Questions on a Nanobody for an Acyl Carrier Protein

The most distinctive residue of this site is a serine: in acyl carrier proteins, the serine of the conserved Asp-Ser-Met motif carries the phosphopantetheine arm that holds the growing acyl chain. The target here is the acyl carrier protein of a Gemmatimonadota bacterium, and the binder is a nanobody. Every structure and every ranking below is a computer prediction; nothing has been measured.

Target sequence: MHTSRSEIIARVRDFLQENFLYMHTNFQLGDDDGLLDKGVIDSMGIVEVISFIEAEFGVQALEEEVSQQNFGSLSAIARFVAEKQSLVTA

Starting binder sequence: EVQLLESGGGLVQPGGSLRLSCAASGRISSDSIMAWFRQAPGKERELVSEIKGDGSTNYADSVKGRFTISRDNSKNTLYLQMNSLKPEDTAVYYCNALAIVYGDFNLYWGQGTLVTVSS

Computed backbone of the complex, before any changes:
Amino acid sequence: MHTSRSEIIARVRDFLQENFLYMHTNFQLGDDDGLLDKGVIDSMGIVEVISFIEAEFGVQALEEEVSQQNFGSLSAIARFVAEKQSLVTA
Amino acid sequence: EVQLLESGGGLVQPGGSLRLSCAASGRISSDSIMAWFRQAPGKERELVSEIKGDGSTNYADSVKGRFTISRDNSKNTLYLQMNSLKPEDTAVYYCNALAIVYGDFNLYWGQGTLVTVSS
């Protein structure tokens, strides 16, 4: 089963908005905005995002896969999830 | 690559103190965020404390005033001073680093060290 990148981005954005950005009034997170640079994510934030993604999309993030390349932006997360879903179904 | 090695856990009576250490191998920049998490049996892992690159700290409400996080960049080591320990503090304590290298980051976990607080 494949979730589109746009849908993955939307679900992760909603999660971040509800859990981390609700106190930053009128701040809008763009698809390619750096999550660390914008202060959206810290140690607790990345742990919660990983748990959300694993539960929501049925994928597993290995410790060595948690990096800027894979988790640095909404777009990066969406690519990572889509690739992991393809491996599970293939 | 970074490896994190915790030490200092053990059995202690309520009201006692322990100091946890986490030695990092490899380079961790001063900009990196380091943290302690803990997980009690049957519970979710929770943040205990974190220390950011600018020196700012954050603590879980349950440990404020009792625990102190610190880091020594010259020794590449993270510490957690735990005072006035309670049975509720019993858990495996994990060292965590969000290591920043050349604008990238990686997340590392230690193996954990058990802290048991019992009468």
């Amino acid at each position: 089963m494949h979730t589109s990148r746009s849908e993955i981005i939307a679900r992760v954005r909603d999660f971040l908005q509800e859990n981390f950005l609700y106190m930053h009034t009128n701040f809008q997170l763009g698809d390619d905005d750096g999550l660390l640079d914008k202060g959206v994510i810290d140690s607790m934030g990345i742990v919660e995002v990983i748990s959300f993604i694993e539960a929501e999309f049925g994928v597993q993030a290995l410790e060595e896969e948690v990096s800027q390349q894979n988790f640095g932006s909404l777009s990066a997360i969406a690519r990572f999830v889509a690739e992991k879903q393809s491996l599970v179904t293939a | 690559e970074v490896q994190l090695l915790e030490s200092g856990g053990g059995l202690v009576q309520p009201g006692g103190s322990l100091r946890l250490s986490c030695a990092a191998s490899g380079r961790i920049s001063s900009d990196s965020i380091m943290a302690w998490f803990r997980q009690a049996p049957g519970k979710e892992r929770e943040l205990v404390s974190e220390i950011k690159g600018d020196g700012s700290t954050n603590y879980a409400d349950s440990v404020k005033g009792r625990f102190t996080i610190s880091r020594d960049n010259s020794k590449n080591t993270l510490y957690l001073q735990m005072n006035s320990l309670k049975p509720e503090d019993t858990a495996v304590y994990y060292c965590n680093a969000l290591a920043i290298v050349y604008g990238d980051f990686n997340l590392y976990w230690g193996q954990g060290t058990l802290v048991t607080v019992s009468s």

Residues are counted sequentially along each chain, so the binder's numbers do not follow an antibody scheme. The serine is the target's S43, between the acidic D42 and the greasy M44. Around it lie the target's L36, I46, V47 and F71, with the more polar E63, S67 and Q68 at the edges. In the starting model, the binder covers this surface mostly with CDR3, helped by framework residues F37, L47 and W109, while I33 and E50 sit near the target's D42. Each variant below is compared with the parent, meaning the best-ranked design so far.

Q: F105 lies in the binder's CDR3. The variant carries the substitution F105M, which trades an aromatic ring for a flexible, sulfur-containing chain. How does it compare with the parent?

A: It ranks lower, so the starting design remains the parent. There, F105 lies against the target's L36, S67, Q68 and F71, and its backbone pairs with that of Q68. With M105 the model offers no placement it trusts, so the new contacts cannot be read. One inference is that a flat aromatic ring suits this greasy patch better than a flexible chain does.

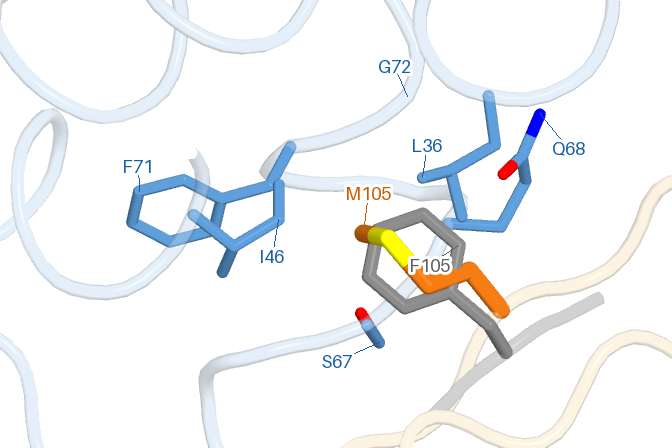
Close-up of F105M, with the target's L36, I46, S67, Q68, F71 and G72 drawn. Here and below, any dashes link polar atoms that lie close in one sampled model; the text counts only contacts that most of the models share.

Q: L98 is also in CDR3. The variant carries L98I, a swap between two greasy side chains of the same size but different branching. Does that matter?

A: The variant outperforms the parent in silico and becomes the new parent. Both L98 and I98 rest against the target's L36, so the direct contact does not explain the gain. Changes elsewhere are mixed: the binder's E50 gains a hydrogen bond to the target's S43, while N96 loses its own bond to S43 and L107 loses its contact with I46. The shape of isoleucine may simply fit better here, but that is a guess.

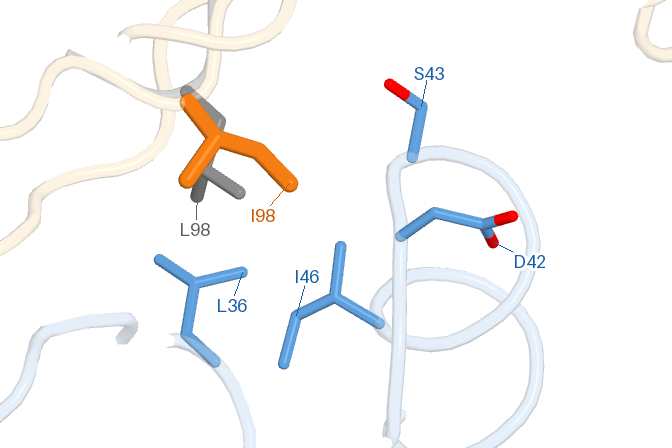
Close-up of L98I, with the target's L36, D42, S43 and I46 drawn.

Q: I33 sits in CDR1, in the neighborhood of the target's acidic D42. The variant carries I33R, replacing a greasy side chain with a long, positively charged one. Does the charge help?

A: The variant is expected to be a far weaker binder, and the parent stays. In the parent, I33 makes only slight contact with the target's L36 and S43. The model cannot settle R33 into a reliable position, so any attraction to D42 goes unseen. A likely reason is that a bulky charge is costly to bury beside greasy neighbors.

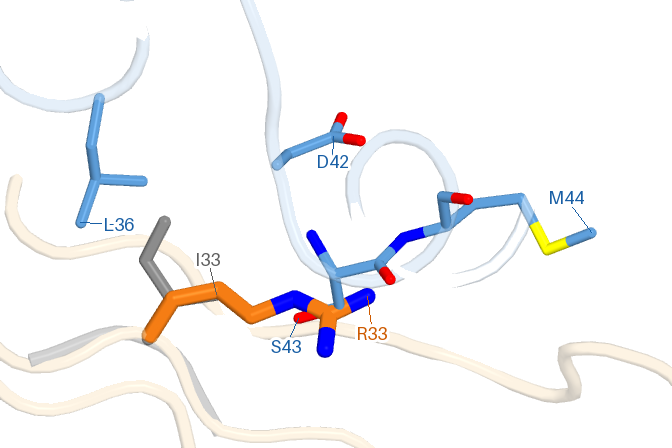
Close-up of I33R laid onto the earlier design's pose, with the target's L36, D42, S43 and M44 drawn.

Q: Position 98 now holds isoleucine. The variant carries I98W, putting the largest natural side chain in its place. Is there room?

A: It ranks far lower than the parent, which is kept. I98 rests against the target's L36; for W98 the prediction gives no dependable arrangement. Size is the plausible culprit, since tryptophan is greasy too but much bulkier than either leucine or isoleucine.

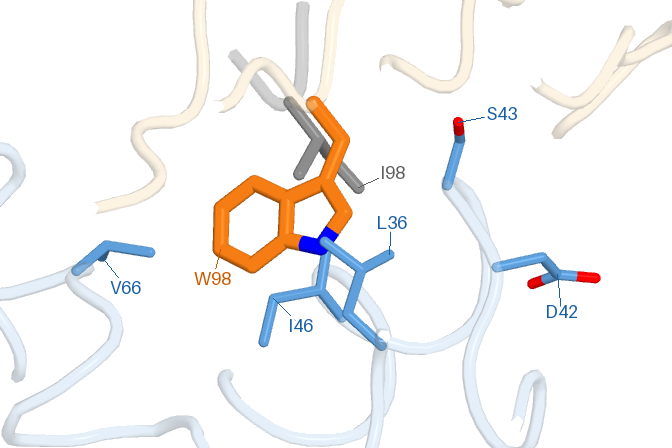
Close-up of I98W, with the target's L36, D42, S43, I46 and V66 drawn.

Q: Back at position 105 in CDR3, the variant carries F105Y. The ring is kept and a hydroxyl group is added. Is this a small change?

A: Not in the prediction: the variant underperforms the parent in silico by a wide margin and is set aside. The parent's F105 touches the target's L36, S67, Q68 and F71 and keeps its backbone pairing with Q68, whereas Y105 has no trustworthy placement. The added polar group may sit badly against the greasy part of this patch, though the contacts cannot confirm it.

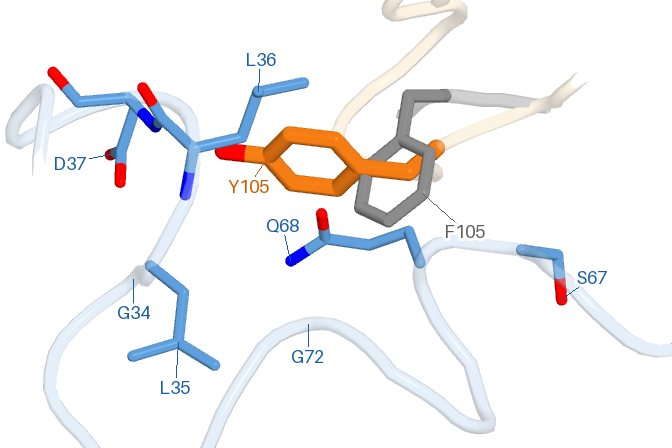
Close-up of F105Y laid onto the earlier design's pose, with the target's G34, L35, L36, D37, S67, Q68 and G72 drawn.

Q: The next variant makes two substitutions in CDR3, D104Y and L107P. One swaps an acidic side chain for an aromatic one; the other introduces the rigid ring of proline. What do they do together?

A: Together they are expected to give a far weaker binder, and the parent is unchanged. D104 had been touching the target's Q68, while L107 touched V66 and paired with it backbone to backbone. Neither new residue is placed with any confidence. Proline restricts the backbone and could well upset that pairing, but the two substitutions were never separated, so the blame cannot be assigned.

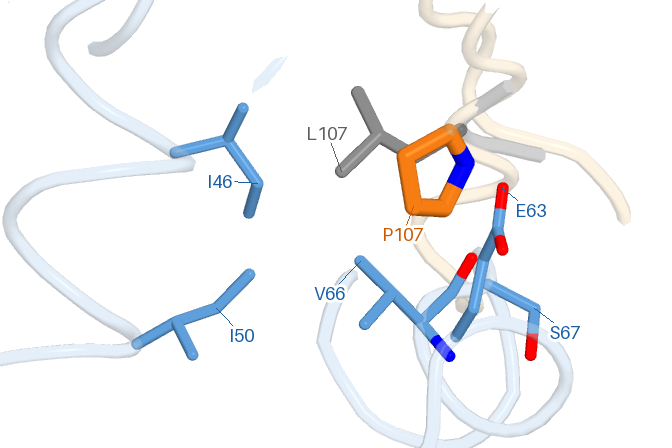
Close-up of L107P laid onto the earlier design's pose, with the target's I46, I50, E63, V66 and S67 drawn.

Q: Y108 is near the end of CDR3. The variant carries Y108N, exchanging a large aromatic side chain for a small polar one. How much does this position count?

A: A great deal, it seems: the variant ranks far lower, and the parent holds. Yet Y108 only grazes the target's E63, and N108 has no reliable pose, so the contacts do not account for so large a drop. Perhaps the tyrosine helps to hold the binder's own loop in shape.

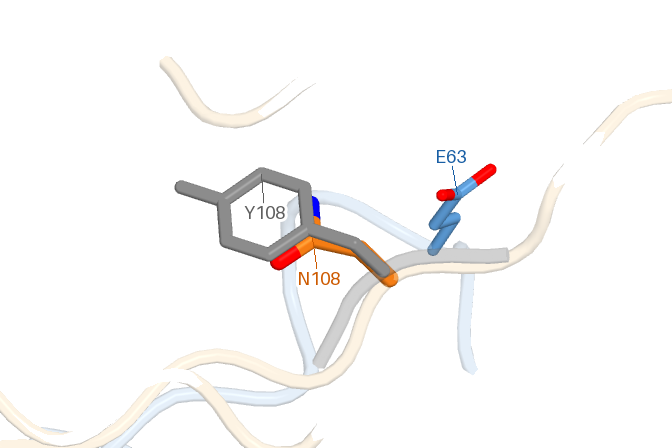
Close-up of Y108N, with the target's E63 drawn.

Q: Position 105 again: the variant carries F105W, which enlarges the aromatic ring. Does the patch accept it?

A: It does, and the variant ranks higher, becoming the new parent. F105 touched the target's L36, S67, Q68 and F71; W105 keeps all four, adds I46 and V66, and retains the backbone pairing with Q68 while forming a further hydrogen bond to that residue. Nearby, the binder's I98 now reaches S43 and L107 regains I46. The larger aromatic surface probably explains the gain.

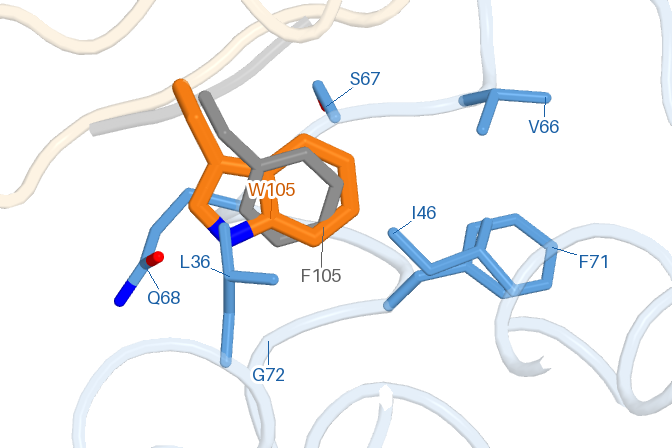
Close-up of F105W, with the target's L36, I46, V66, S67, Q68, F71 and G72 drawn.

Q: G103 lies in CDR3, just ahead of D104. The variant carries G103D, adding a negative charge where there was no side chain. What follows?

A: Very little: the variant ranks level with the parent, which is retained. Both G103 and D103 come only marginally near the target's Q68. A side chain with so little to touch would be expected to change little.

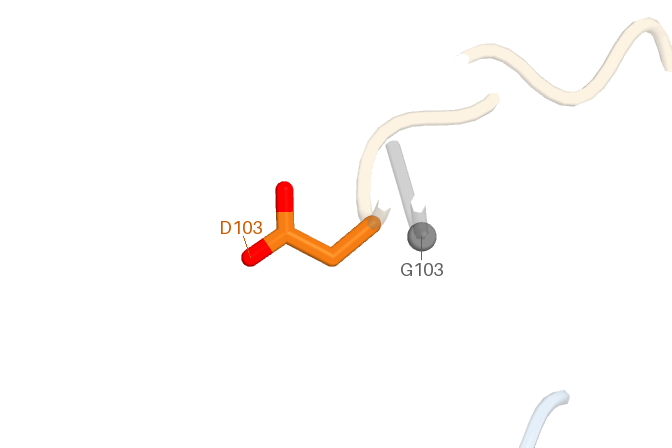
Close-up of G103D, with no target residue close enough to be drawn.

Q: L107 is in CDR3, two places after W105. The variant carries L107I, which keeps the size and greasiness but moves the branch closer to the backbone. Is it an even trade?

A: No, the variant is expected to be a weaker binder than the parent, which stays in place. L107 touches the target's I46 and V66 and pairs with V66 through the backbone. I107 keeps the pairing and the V66 contact but loses I46. That lost greasy contact is a reasonable explanation.

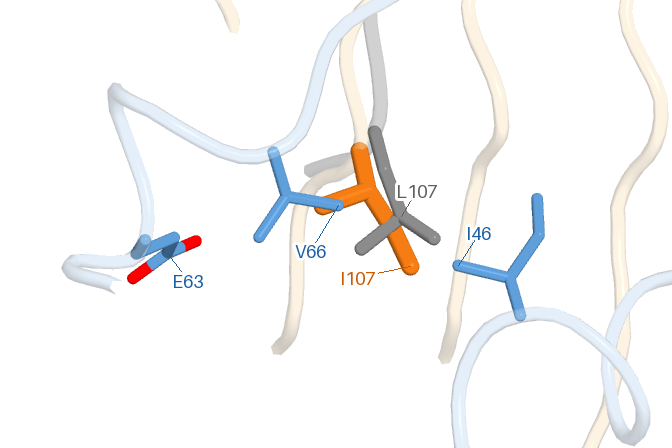
Close-up of L107I, with the target's I46, E63 and V66 drawn.

Q: E50, in CDR2, is an acidic residue close to the target's acidic D42. The variant carries E50N, removing the charge but keeping a polar group. Does this relieve the site?

A: The variant neither outperforms nor underperforms the parent in silico to any real degree, so the parent is kept. E50 lies against D42 despite the matching charges and bonds to the target's S43; N50 only skims both residues. Relief from repulsion may be cancelled by the lost contact and hydrogen bond.

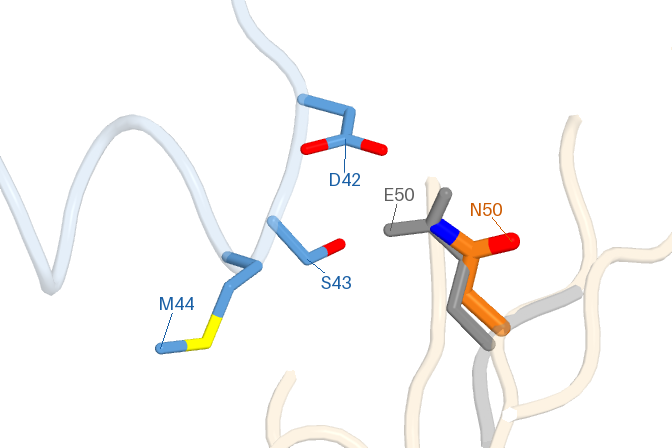
Close-up of E50N, with the target's D42, S43 and M44 drawn.

Q: Position 107 returns with L107M, a longer, unbranched and more flexible greasy side chain. Can it serve in leucine's place?

A: It ranks higher than leucine and the variant becomes the new parent. M107 touches the same target residues, I46 and V66, and keeps the backbone pairing with V66. Since the listed contacts are identical, they do not explain the improvement; methionine's flexibility may let it fill the space more fully.

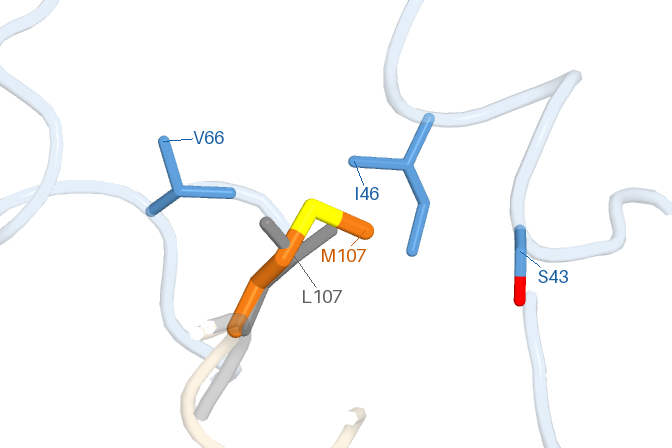
Close-up of L107M, with the target's S43, I46 and V66 drawn.

Q: W105 is now the parent's residue in the middle of CDR3. The variant carries W105H, a smaller and more polar ring. Is an aromatic ring of any kind enough?

A: It appears not: the variant is expected to be a far weaker binder, and the parent survives. W105 covers the target's L36, I46, V66, S67, Q68 and F71 and pairs with Q68 through the backbone, while H105 finds no credible position. Histidine offers less greasy surface for this broad patch, which is the likely reason.

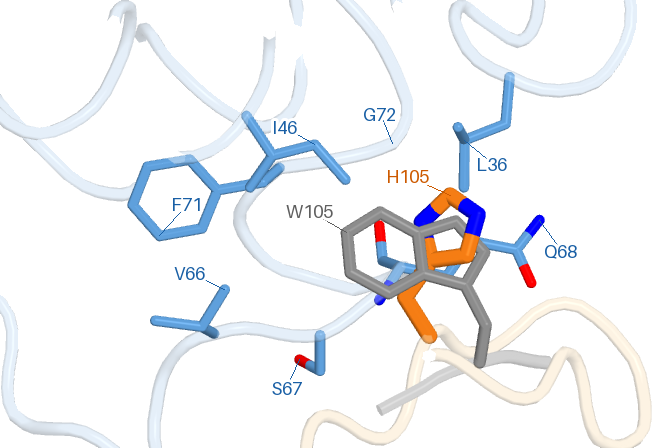
Close-up of W105H laid onto the earlier design's pose, with the target's L36, I46, V66, S67, Q68, F71 and G72 drawn.

Q: The next variant pairs K52F in CDR2 with V101Y in CDR3. The first replaces a positive charge with an aromatic ring; the second replaces a small greasy side chain with a larger aromatic one. What does the pair do?

A: The pair outperforms the parent in silico, and both substitutions are carried forward. K52 had no lasting contact with the target, whereas F52 now lies against D42. Position 101 has no steady contact before or after. The new F52 contact is a tempting explanation, but the substitutions were not tested apart, so either or both may matter.

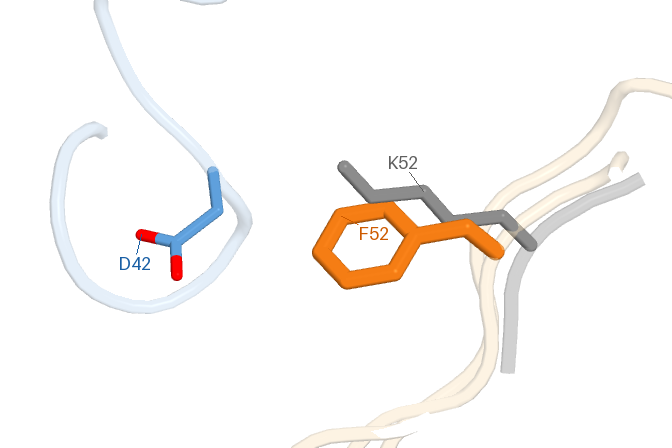
Close-up of K52F, with the target's D42 drawn.

Q: Position 105 once more: the variant carries W105L, which is greasy but smaller and not aromatic. Will greasiness alone do?

A: The variant ranks far lower, leaving the parent as it was. W105's wide contact with the target's L36, I46, V66, S67, Q68 and F71 has no readable replacement, because L105 is not placed reliably. Leucine probably gives up too much flat surface.

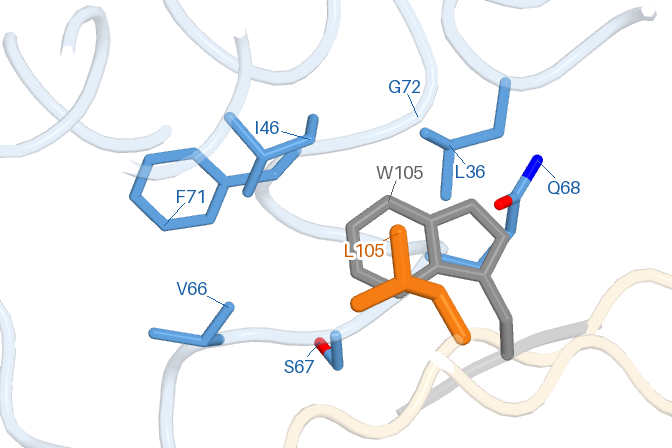
Close-up of W105L, with the target's L36, I46, V66, S67, Q68, F71 and G72 drawn.

Q: N106 sits in CDR3 between W105 and M107. The variant carries N106S, a swap to a smaller polar side chain. Does the position between two such neighbors matter?

A: The side chain seems to matter little, as the variant is expected to bind about as well as the parent, which is not replaced. Both N106 and S106 make only slight contact with the target's V66 and S67, which fits the even result.

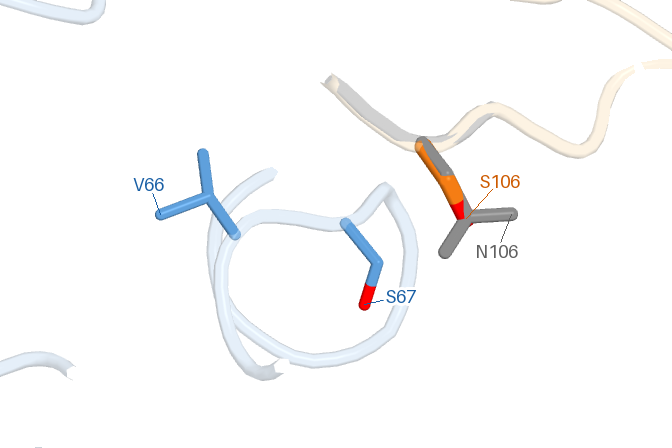
Close-up of N106S, with the target's V66 and S67 drawn.

The best-ranked design therefore carries L98I, F105W, L107M, K52F and V101Y, and it ranks far higher than the starting design. Its interface is predicted with confidence, though whether it binds in reality is unknown.

Final binder sequence: EVQLLESGGGLVQPGGSLRLSCAASGRISSDSIMAWFRQAPGKERELVSEIFGDGSTNYADSVKGRFTISRDNSKNTLYLQMNSLKPEDTAVYYCNAIAIYYGDWNMYWGQGTLVTVSS

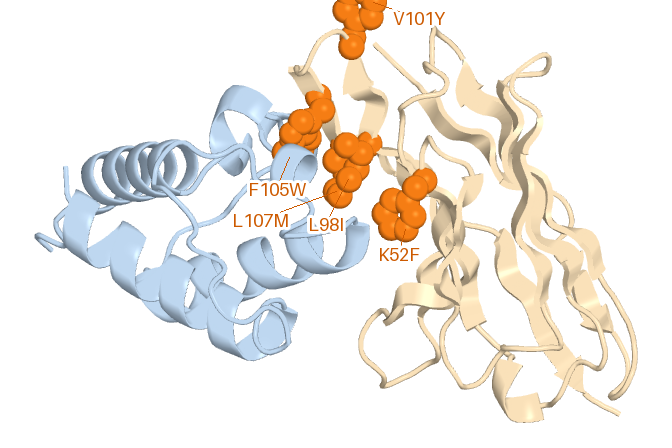
The whole final complex, with the target in pale blue, the binder in pale orange, and the side chains that differ from the start as orange spheres.

What does this target want from a binder? Above all, the predictions favor a tryptophan at position 105, lying across the target's L36, I46, V66, S67, Q68 and F71. Phenylalanine is workable there but ranks lower, and methionine, tyrosine, histidine and leucine all do worse than the parent they were tested against. Neither greasiness nor an aromatic ring is enough alone.

Beside it, position 107 favors a flexible greasy side chain that reaches both I46 and V66: methionine ranks above leucine, and isoleucine below it. Proline is best avoided, with the caution that it was tried only alongside D104Y. Position 98 favors a mid-sized greasy side chain against L36, with isoleucine ahead of leucine and tryptophan apparently too large.

Near D42, a positive charge is not automatically an advantage. Arginine at 33 ranks far lower, and the design that replaced K52 with phenylalanine ranks higher, although V101Y came with it. E50 can become asparagine with little predicted effect. Y108 is worth keeping as tyrosine rather than asparagine, even though its contacts do not show why. Positions 103 and 106 tolerate the changes tried, so they offer little to gain from those swaps. The framework residues F37, L47 and W109 complete the predicted interface against S43, M44, V47 and E63, but they were never varied, so their importance remains untested.